The target is a DUF6514 family protein from Eubacteriales. The site considered here is mostly helical, with hydrophobic side chains lying beside a cluster of acidic ones and a loop that carries a tryptophan.

The target sequence is: MGCGRGPRTIYQYLAVEQTLFSCELGRYTAFGIAAQKRVPDGWRQIAFVPDICTNAQQAQRLAQLCTQGQLEPIHLMDVIEDFVADPCSWP

The binder is a nanobody of 119 residues, with the starting sequence: EVQLVESGGGVVQPGGSLRLSCAASGSTFILNRMYWYRQAAGIERELIATIKKGGGADYVDSVKGRFTISRDNSENTMYLQMNSLRAEDTGLYYCAAYYFSSEGLGAYWGQGTLVTVSS

The predicted pose of the binder on its target:
Amino acid sequence: MGCGRGPRTIYQYLAVEQTLFSCELGRYTAFGIAAQKRVPDGWRQIAFVPDICTNAQQAQRLAQLCTQGQLEPIHLMDVIEDFVADPCSWP
Amino acid sequence: EVQLVESGGGVVQPGGSLRLSCAASGSTFILNRMYWYRQAAGIERELIATIKKGGGADYVDSVKGRFTISRDNSENTMYLQMNSLRAEDTGLYYCAAYYFSSEGLGAYWGQGTLVTVSS
Repeated sequence: MGCGRGPRTIYQYLAVEQTLFSCELGRYTAFGIAAQKRVPDGWRQIAFVPDICTNAQQAQRLAQLCTQGQLEPIHLMDVIEDFVADPCSWP
Repeated sequence: EVQLVESGGGVVQPGGSLRLSCAASGSTFILNRMYWYRQAAGIERELIATIKKGGGADYVDSVKGRFTISRDNSENTMYLQMNSLRAEDTGLYYCAAYYFSSEGLGAYWGQGTLVTVSS
């Protein structure tokens, strides 16, 4: 059985650095996840979830896993919720 | 290779009930979340219910109180109990799921089971 038809990579997920502020932390660095959909001239951002963690490597790895697995964007919030609930299982 | 297989679809009269199953074969791990989608003719696939690994469930308004999602992690199987069925519930019912860990994320879809509600 083959890999399927047409391009397999429809979505791309990226970690996005943010400089944020809270009353408790003051100014701090955080990361969000942007979801992008492939279009003829490149990529179109279709979702952005801000402030999911403060660890750059974890955010980058999550984005990489979502991209490699071609996660449907409608499931992105669920994956992030599960990630936040169990961060110790991540490198 | 993980495969999701739906079963339990059929023809039923309005007001009737059906119970759908979605079995995950080839999996040695418990899926993180599982979903039921449905697709009526000429309409885009819509999410109708989701269930977490721990059993927490959520539904769209059009099925609340009539449908119940559940799962048996020891059998790696999800169920959808559909009561008080209406003609507008007719469609192809798909299960979906994902699993993720530090090693990867897998996303899976079933092929669907047909539900027809007709008088």

All structures and outcomes described here are predicted, and none rests on a binding measurement. Each variant is made from, and compared with, the working design, the best one so far; its replacements are discarded unless stated otherwise. The target residues discussed lie between positions 61 and 91, and the binder residues outside that range.

The first variant combines N32H in CDR1 with Y98M in CDR3. Asn32 only grazes target Asp82, whereas Tyr98 rests against Asp78 and Val79 and hydrogen-bonds to Asp82 and the Asp78 backbone. Once both are introduced, predicted binding weakens. No reliable pose emerges, though methionine could not supply the tyrosine's hydroxyl.

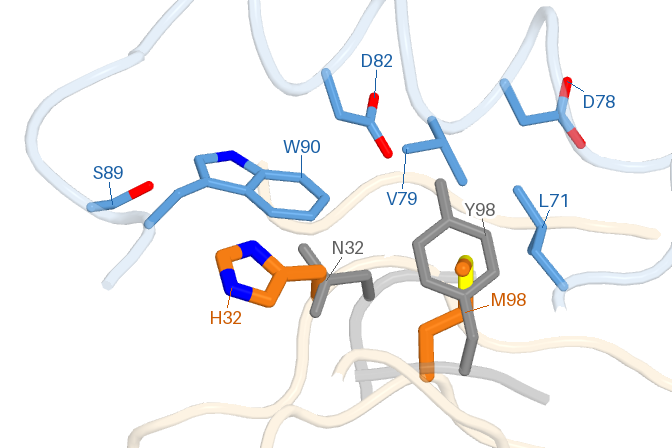
Y98M and N32H near target Asp78, Val79 and Asp82, with old side chains gray, new ones orange and target residues blue. Each close-up shows one of several predicted models, with close polar atoms joined by dashes; the discussion ignores those that don't recur across predictions.

Y98H alters the same tyrosine, while E103Q changes a CDR3 glutamate with no stable target contact. Edited this way, the binder is expected to bind less strongly. Its placement is uncertain; histidine may be too short to reach the tyrosine's partners.

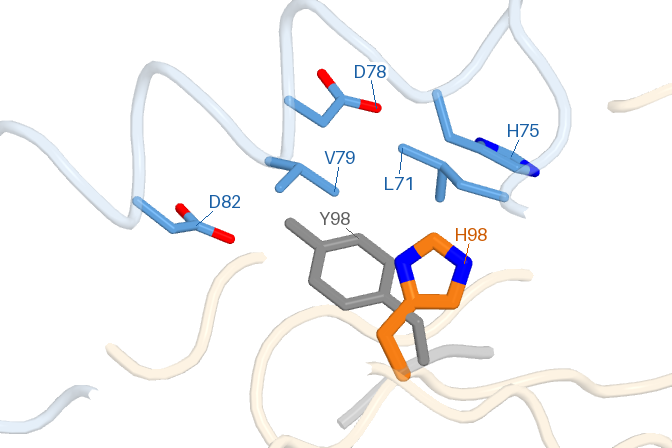
Y98H beside target Asp78, Val79 and Asp82.

Y35H and F100H replace two aromatic residues. Tyr35 in CDR1 lies against target His75 and hydrogen-bonds to Asp78, and Phe100 in CDR3 contacts Val79, Asp82 and Trp90. According to the prediction, this variant binds worse than the working design. Without a dependable pose, the loss cannot be assigned to either histidine.

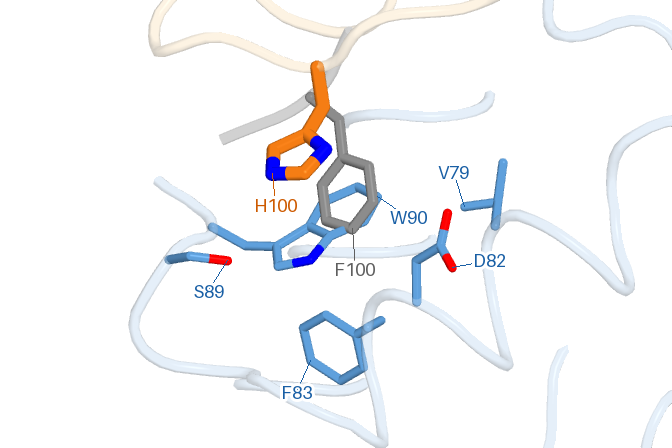
F100H among target Val79, Asp82, Phe83 and Trp90.

F100L alone exchanges that phenylalanine for a branched aliphatic residue. With it, the nanobody becomes a far tighter predicted binder, and the variant becomes the working design. Leu100 keeps the contact with target Trp90 and also meets Phe83, suggesting that leucine fits against these rings better than a bulkier phenyl group.

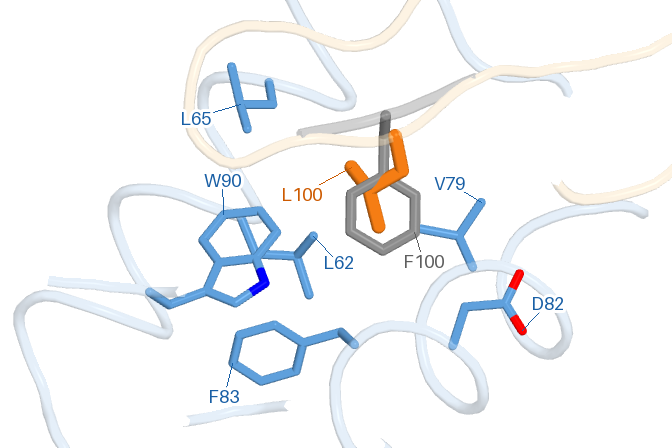
F100L with target Val79, Phe83 and Trp90.

R33A removes a CDR1 arginine that forms salt bridges with target Asp78, Glu81 and Asp82. It comes with L105Y, at a CDR3 leucine nestled against Leu65, Cys66, Leu71 and Val79. So edited, the binder is expected to bind far less strongly. No pose is trustworthy, and both lost charge pairing and crowding by the tyrosine are plausible causes.

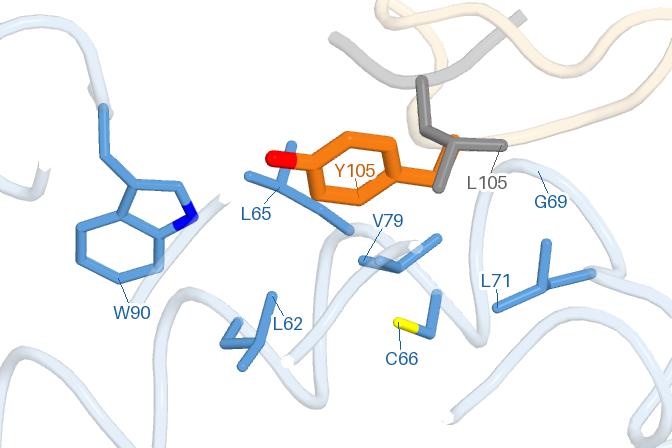
L105Y among target Leu65, Cys66, Leu71 and Val79.

R33Q and Y35F alter two binder residues that both engage target Asp78. The prediction places this variant far below the working design. Its geometry is unresolved, but glutamine lacks the charge and phenylalanine the hydroxyl that probably suit the acidic cluster.

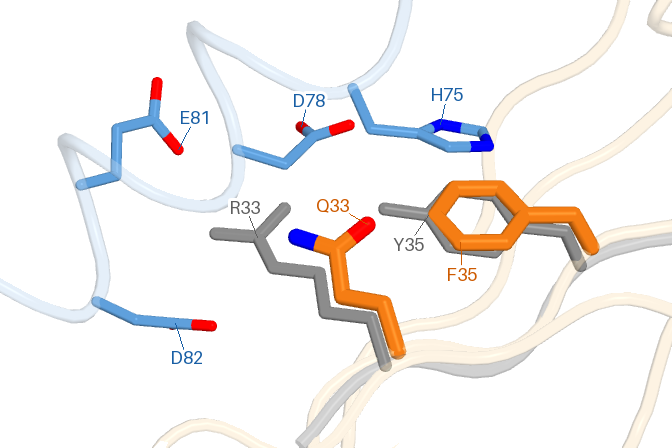
R33Q and Y35F facing target His75, Asp78, Glu81 and Asp82.

Y98L replaces the tyrosine bonded to target Asp82 and the backbone of Asp78 and Val79. Alongside it, S102D changes a CDR3 serine that touches Trp90 and bonds through its own backbone to Arg61. Together they make a weaker predicted binder. Leu98 contacts only His75, Asp102 has no lasting contact, and binder Leu105 leaves Cys66. Lost hydrogen bonds at either position could be responsible.

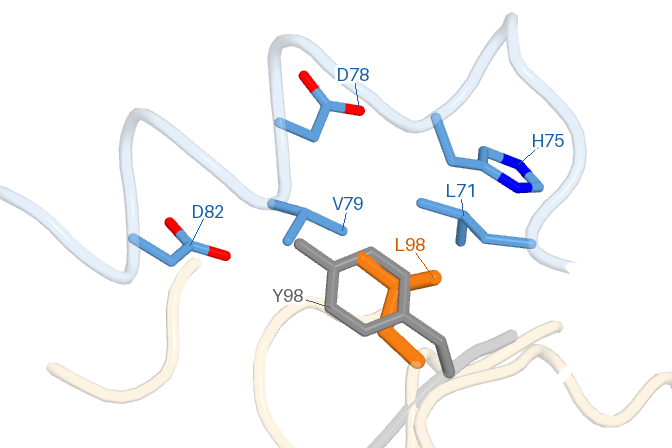
Y98L near target His75, Asp78, Val79 and Asp82.

Y35F and S102T are conservative replacements at the tyrosine beside target His75 and Asp78 and the serine beside Trp90. With these, the binder is expected to bind less strongly. Thr102 preserves the serine's contacts, while Phe35 stays against His75 but cannot bond to Asp78. The missing hydroxyl is the likelier cause, although it is not tested alone.

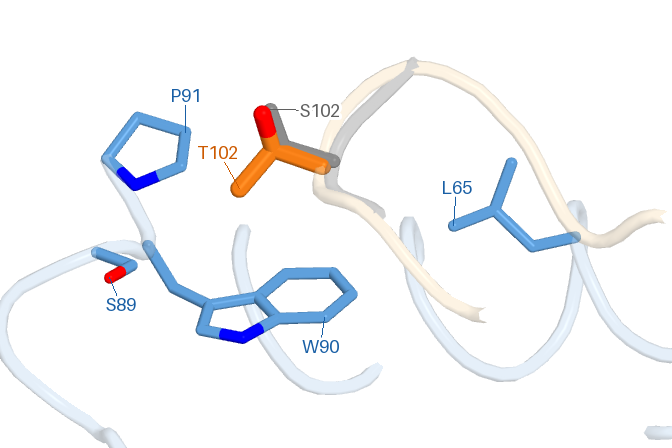
S102T beside target Ser89, Trp90 and Pro91.

L105A shortens the leucine that spans target Leu65, Cys66, Leu71 and Val79. According to the prediction, the variant binds worse than the working design. Ala105 reaches only Leu65. Binder Leu100 also picks up Leu65, but the hydrogen bonds from Tyr98 to Val79 and from Ser102 to Arg61 disappear. Leucine probably both fills this hydrophobic patch and steadies CDR3.

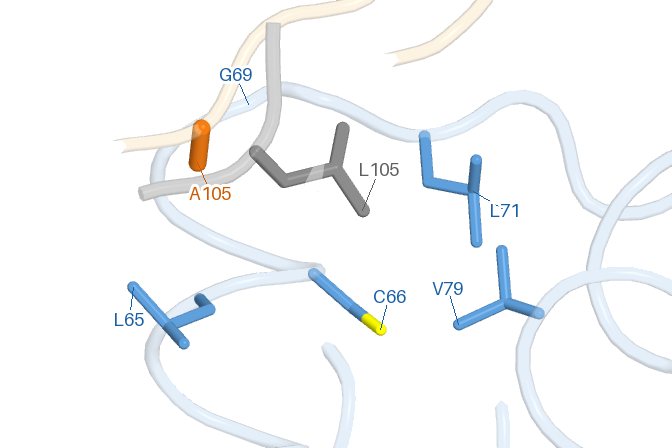
L105A with target Leu65, Cys66, Leu71 and Val79.

S102P changes the serine at target Arg61 and Trp90, and A107T a CDR3 alanine that just brushes Gly69. Once they are introduced, predicted binding tightens, and both are carried forward. Pro102 retains the serine's contacts and adds Pro91, while Thr107 bonds to the Gly69 backbone and leans on Leu71; binder Leu105 gives up Val79. A stiffer loop, the added contacts or both may explain the gain.

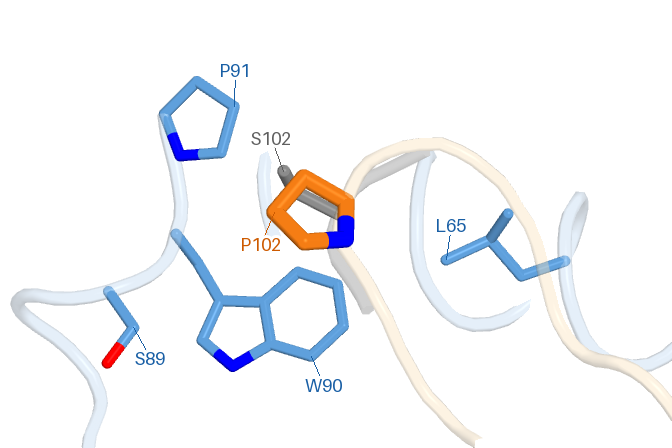
S102P next to target Trp90 and Pro91.

E103S replaces a glutamate in marginal contact with target Arg61 and Leu65. The edited binder is expected to bind about as strongly, so the working design stands. Ser103 merely skims Arg61, which suggests that the negative charge contributes little.

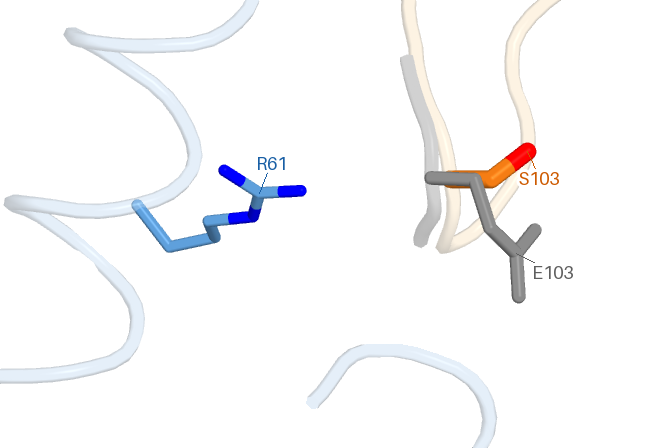
E103S near target Arg61.

N32T changes only the asparagine at the edge of target Asp82. This variant is predicted to bind worse than the working design. Thr32 has no consistent contact, and binder Pro102 parts from Trp90 and Pro91. The local contacts do not explain this indirect effect.

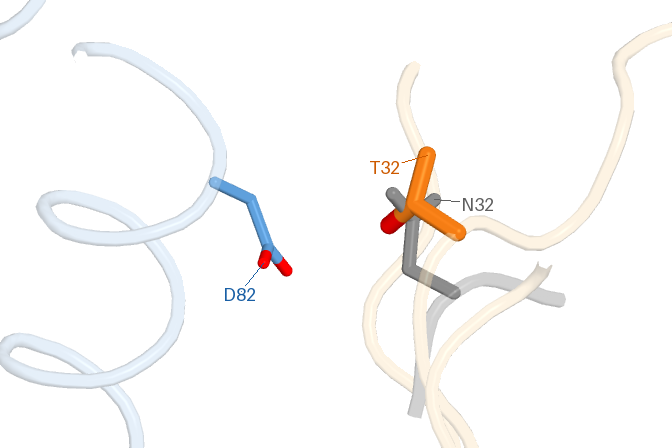
N32T near target Asp82.

G104S alters a CDR3 glycine that hardly reaches target Leu65, and T107V the threonine at Gly69 and Leu71. The pair gives a tighter predicted binder and enters the working design. Ser104 remains peripheral, Val107 lies against Gly69 and Leu71 without the hydrogen bond, and the backbone of binder Glu103 now bonds to Arg61. A nonpolar side chain may suit position 107, though the two effects cannot be separated.

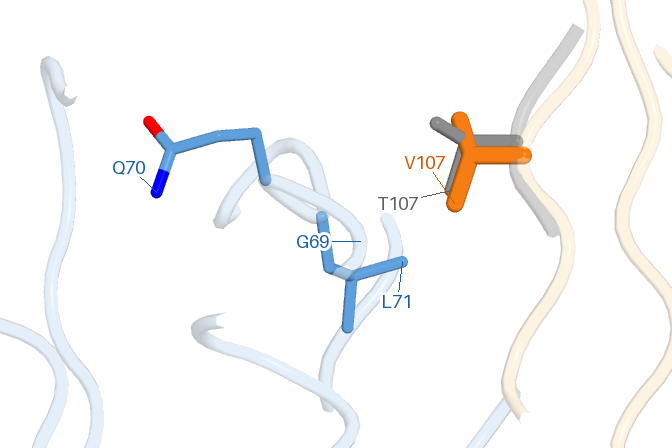
T107V against target Gly69, Gln70 and Leu71.

Y98V removes the ring contacting target Asp78, Val79 and Asp82, and E103Y changes the residue bonded to Arg61. Thus edited, the binder is expected to bind far less strongly. Tyr103 keeps the backbone bond, but Val98 scarcely reaches Leu71 and Val79, and a bond that binder Asn32 makes to Asp82 in the working design is lost. The missing Tyr98 network is the more probable cause.

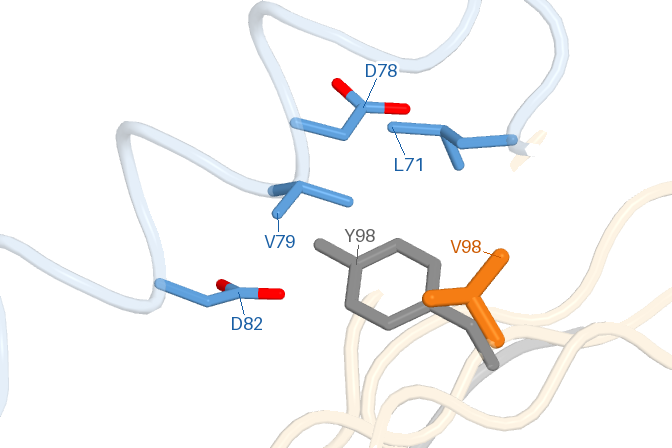
Y98V with target Leu71, Asp78, Val79 and Asp82.

S104L enlarges the serine that grazes target Leu65. According to the prediction, the variant binds much like the working design, and it is not retained. Leu104 engages Leu65 no further, so the extra bulk seems unused. A new salt bridge from binder Arg45 to target Glu72 brings no evident benefit.

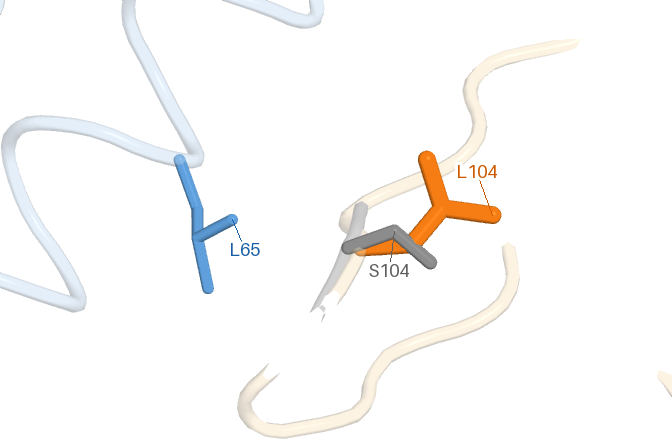
S104L near target Leu65.

P102Q replaces the proline at target Arg61 and Trp90, and L105M the leucine on Leu65, Cys66 and Leu71. Once both are present, predicted binding becomes far weaker. Gln102 bonds to the Ser89 backbone and trades Trp90 for Pro91, while Met105 adds Gly69 and Val79. However, binder Arg33 and Tyr98 lose their bonds to the Asp78 backbone, and Asn32 its bond to Asp82. The added contacts apparently come at the expense of the polar core.

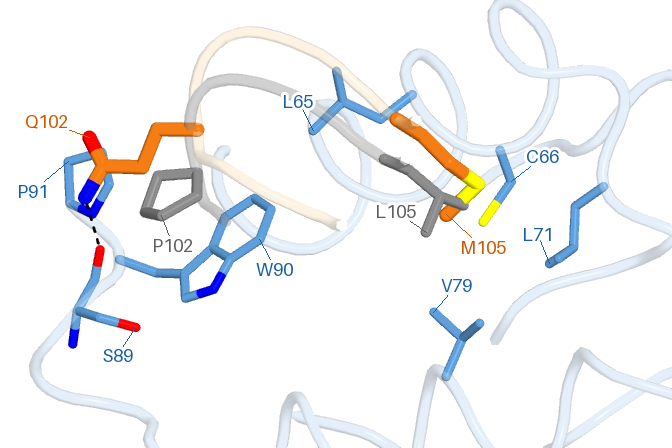
L105M and P102Q with target Leu65, Val79, Ser89 and Pro91.

L105W puts a large indole in place of the same leucine. With this replacement, the binder is expected to bind far less strongly. Trp105 touches target Gly69, Leu71 and Val79 but not Leu65 or Cys66, and binder Asn32, Arg33 and Tyr98 each lose an interaction with Asp78 or Asp82. The ring is probably too large for the patch and displaces the binder.

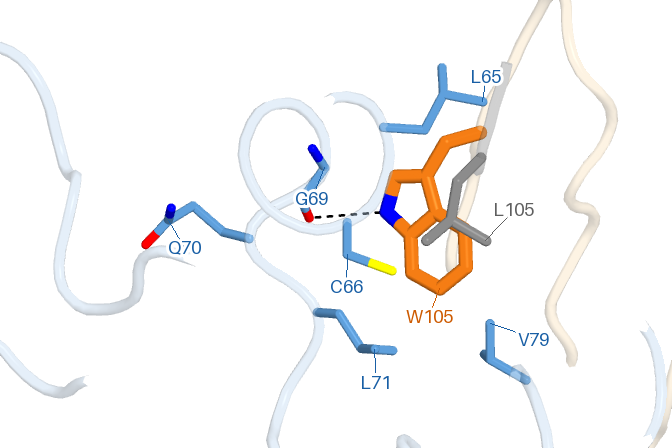
L105W among target Leu65, Gly69, Leu71 and Val79.

N32M replaces the asparagine bonded to target Asp82, and L100K the leucine now seated against Val79, Asp82, Phe83 and Trp90. The variant is predicted to bind far worse than the working design. Both new residues contact Trp90, and Lys100 bonds to the Ser89 backbone while abandoning the leucine's other partners. Framework packing against target Ile74 and His75 also diminishes. A charge probably suits this hydrophobic surface poorly, though the lost Asn32 bond may matter too.

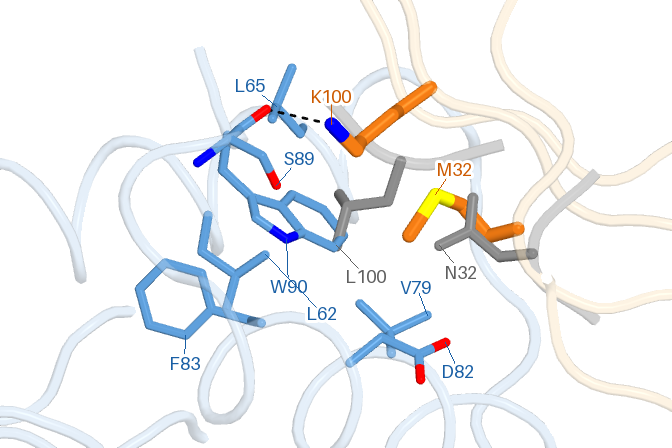
L100K and N32M near target Asp82, Phe83, Ser89 and Trp90.

The best design overall carries F100L, S102P, G104S and A107V, and is predicted to bind far better than the start, with a confidently modelled interface.

Its sequence is: EVQLVESGGGVVQPGGSLRLSCAASGSTFILNRMYWYRQAAGIERELIATIKKGGGADYVDSVKGRFTISRDNSENTMYLQMNSLRAEDTGLYYCAAYYLSPESLGVYWGQGTLVTVSS

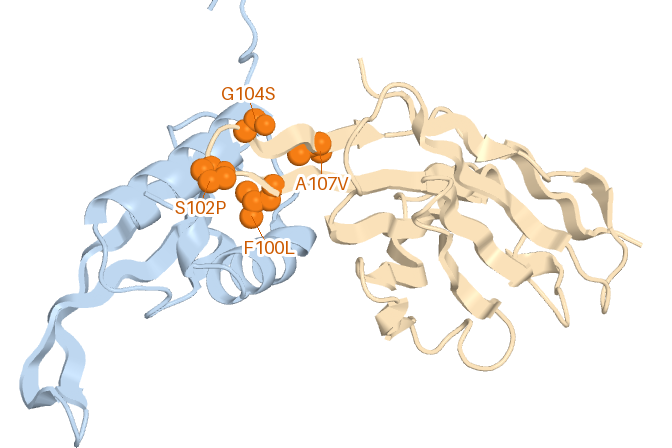
The final complex, with the target pale blue, the binder pale orange and side chains that differ from the start as orange spheres.

Against this target, the predictions favor a polar core flanked by closely fitted hydrophobic residues. The target's Asp78, Glu81 and Asp82 are met by the positive charge of binder Arg33 and by hydrogen bonds from Asn32, Tyr35 and Tyr98, while framework Tyr37, Leu47 and Trp109 rest on target His75, Ile74 and Glu72. Every variant altering position 32, 33, 35 or 98 fares worse, although only position 32 is tested alone.

The clearest predicted preferences are for leucine at binder position 100, against target Phe83 and Trp90, and at 105, against Leu65, Cys66 and Leu71. Pro102 and Val107 have support from paired replacements, and positions 103 and 104 tolerate the single changes tried. The predictions argue against removing the core's charge or hydroxyls, placing an aromatic or charged residue at 100, shrinking or enlarging 105, and gaining peripheral contacts at the cost of hydrogen bonds to target Asp78 and Asp82.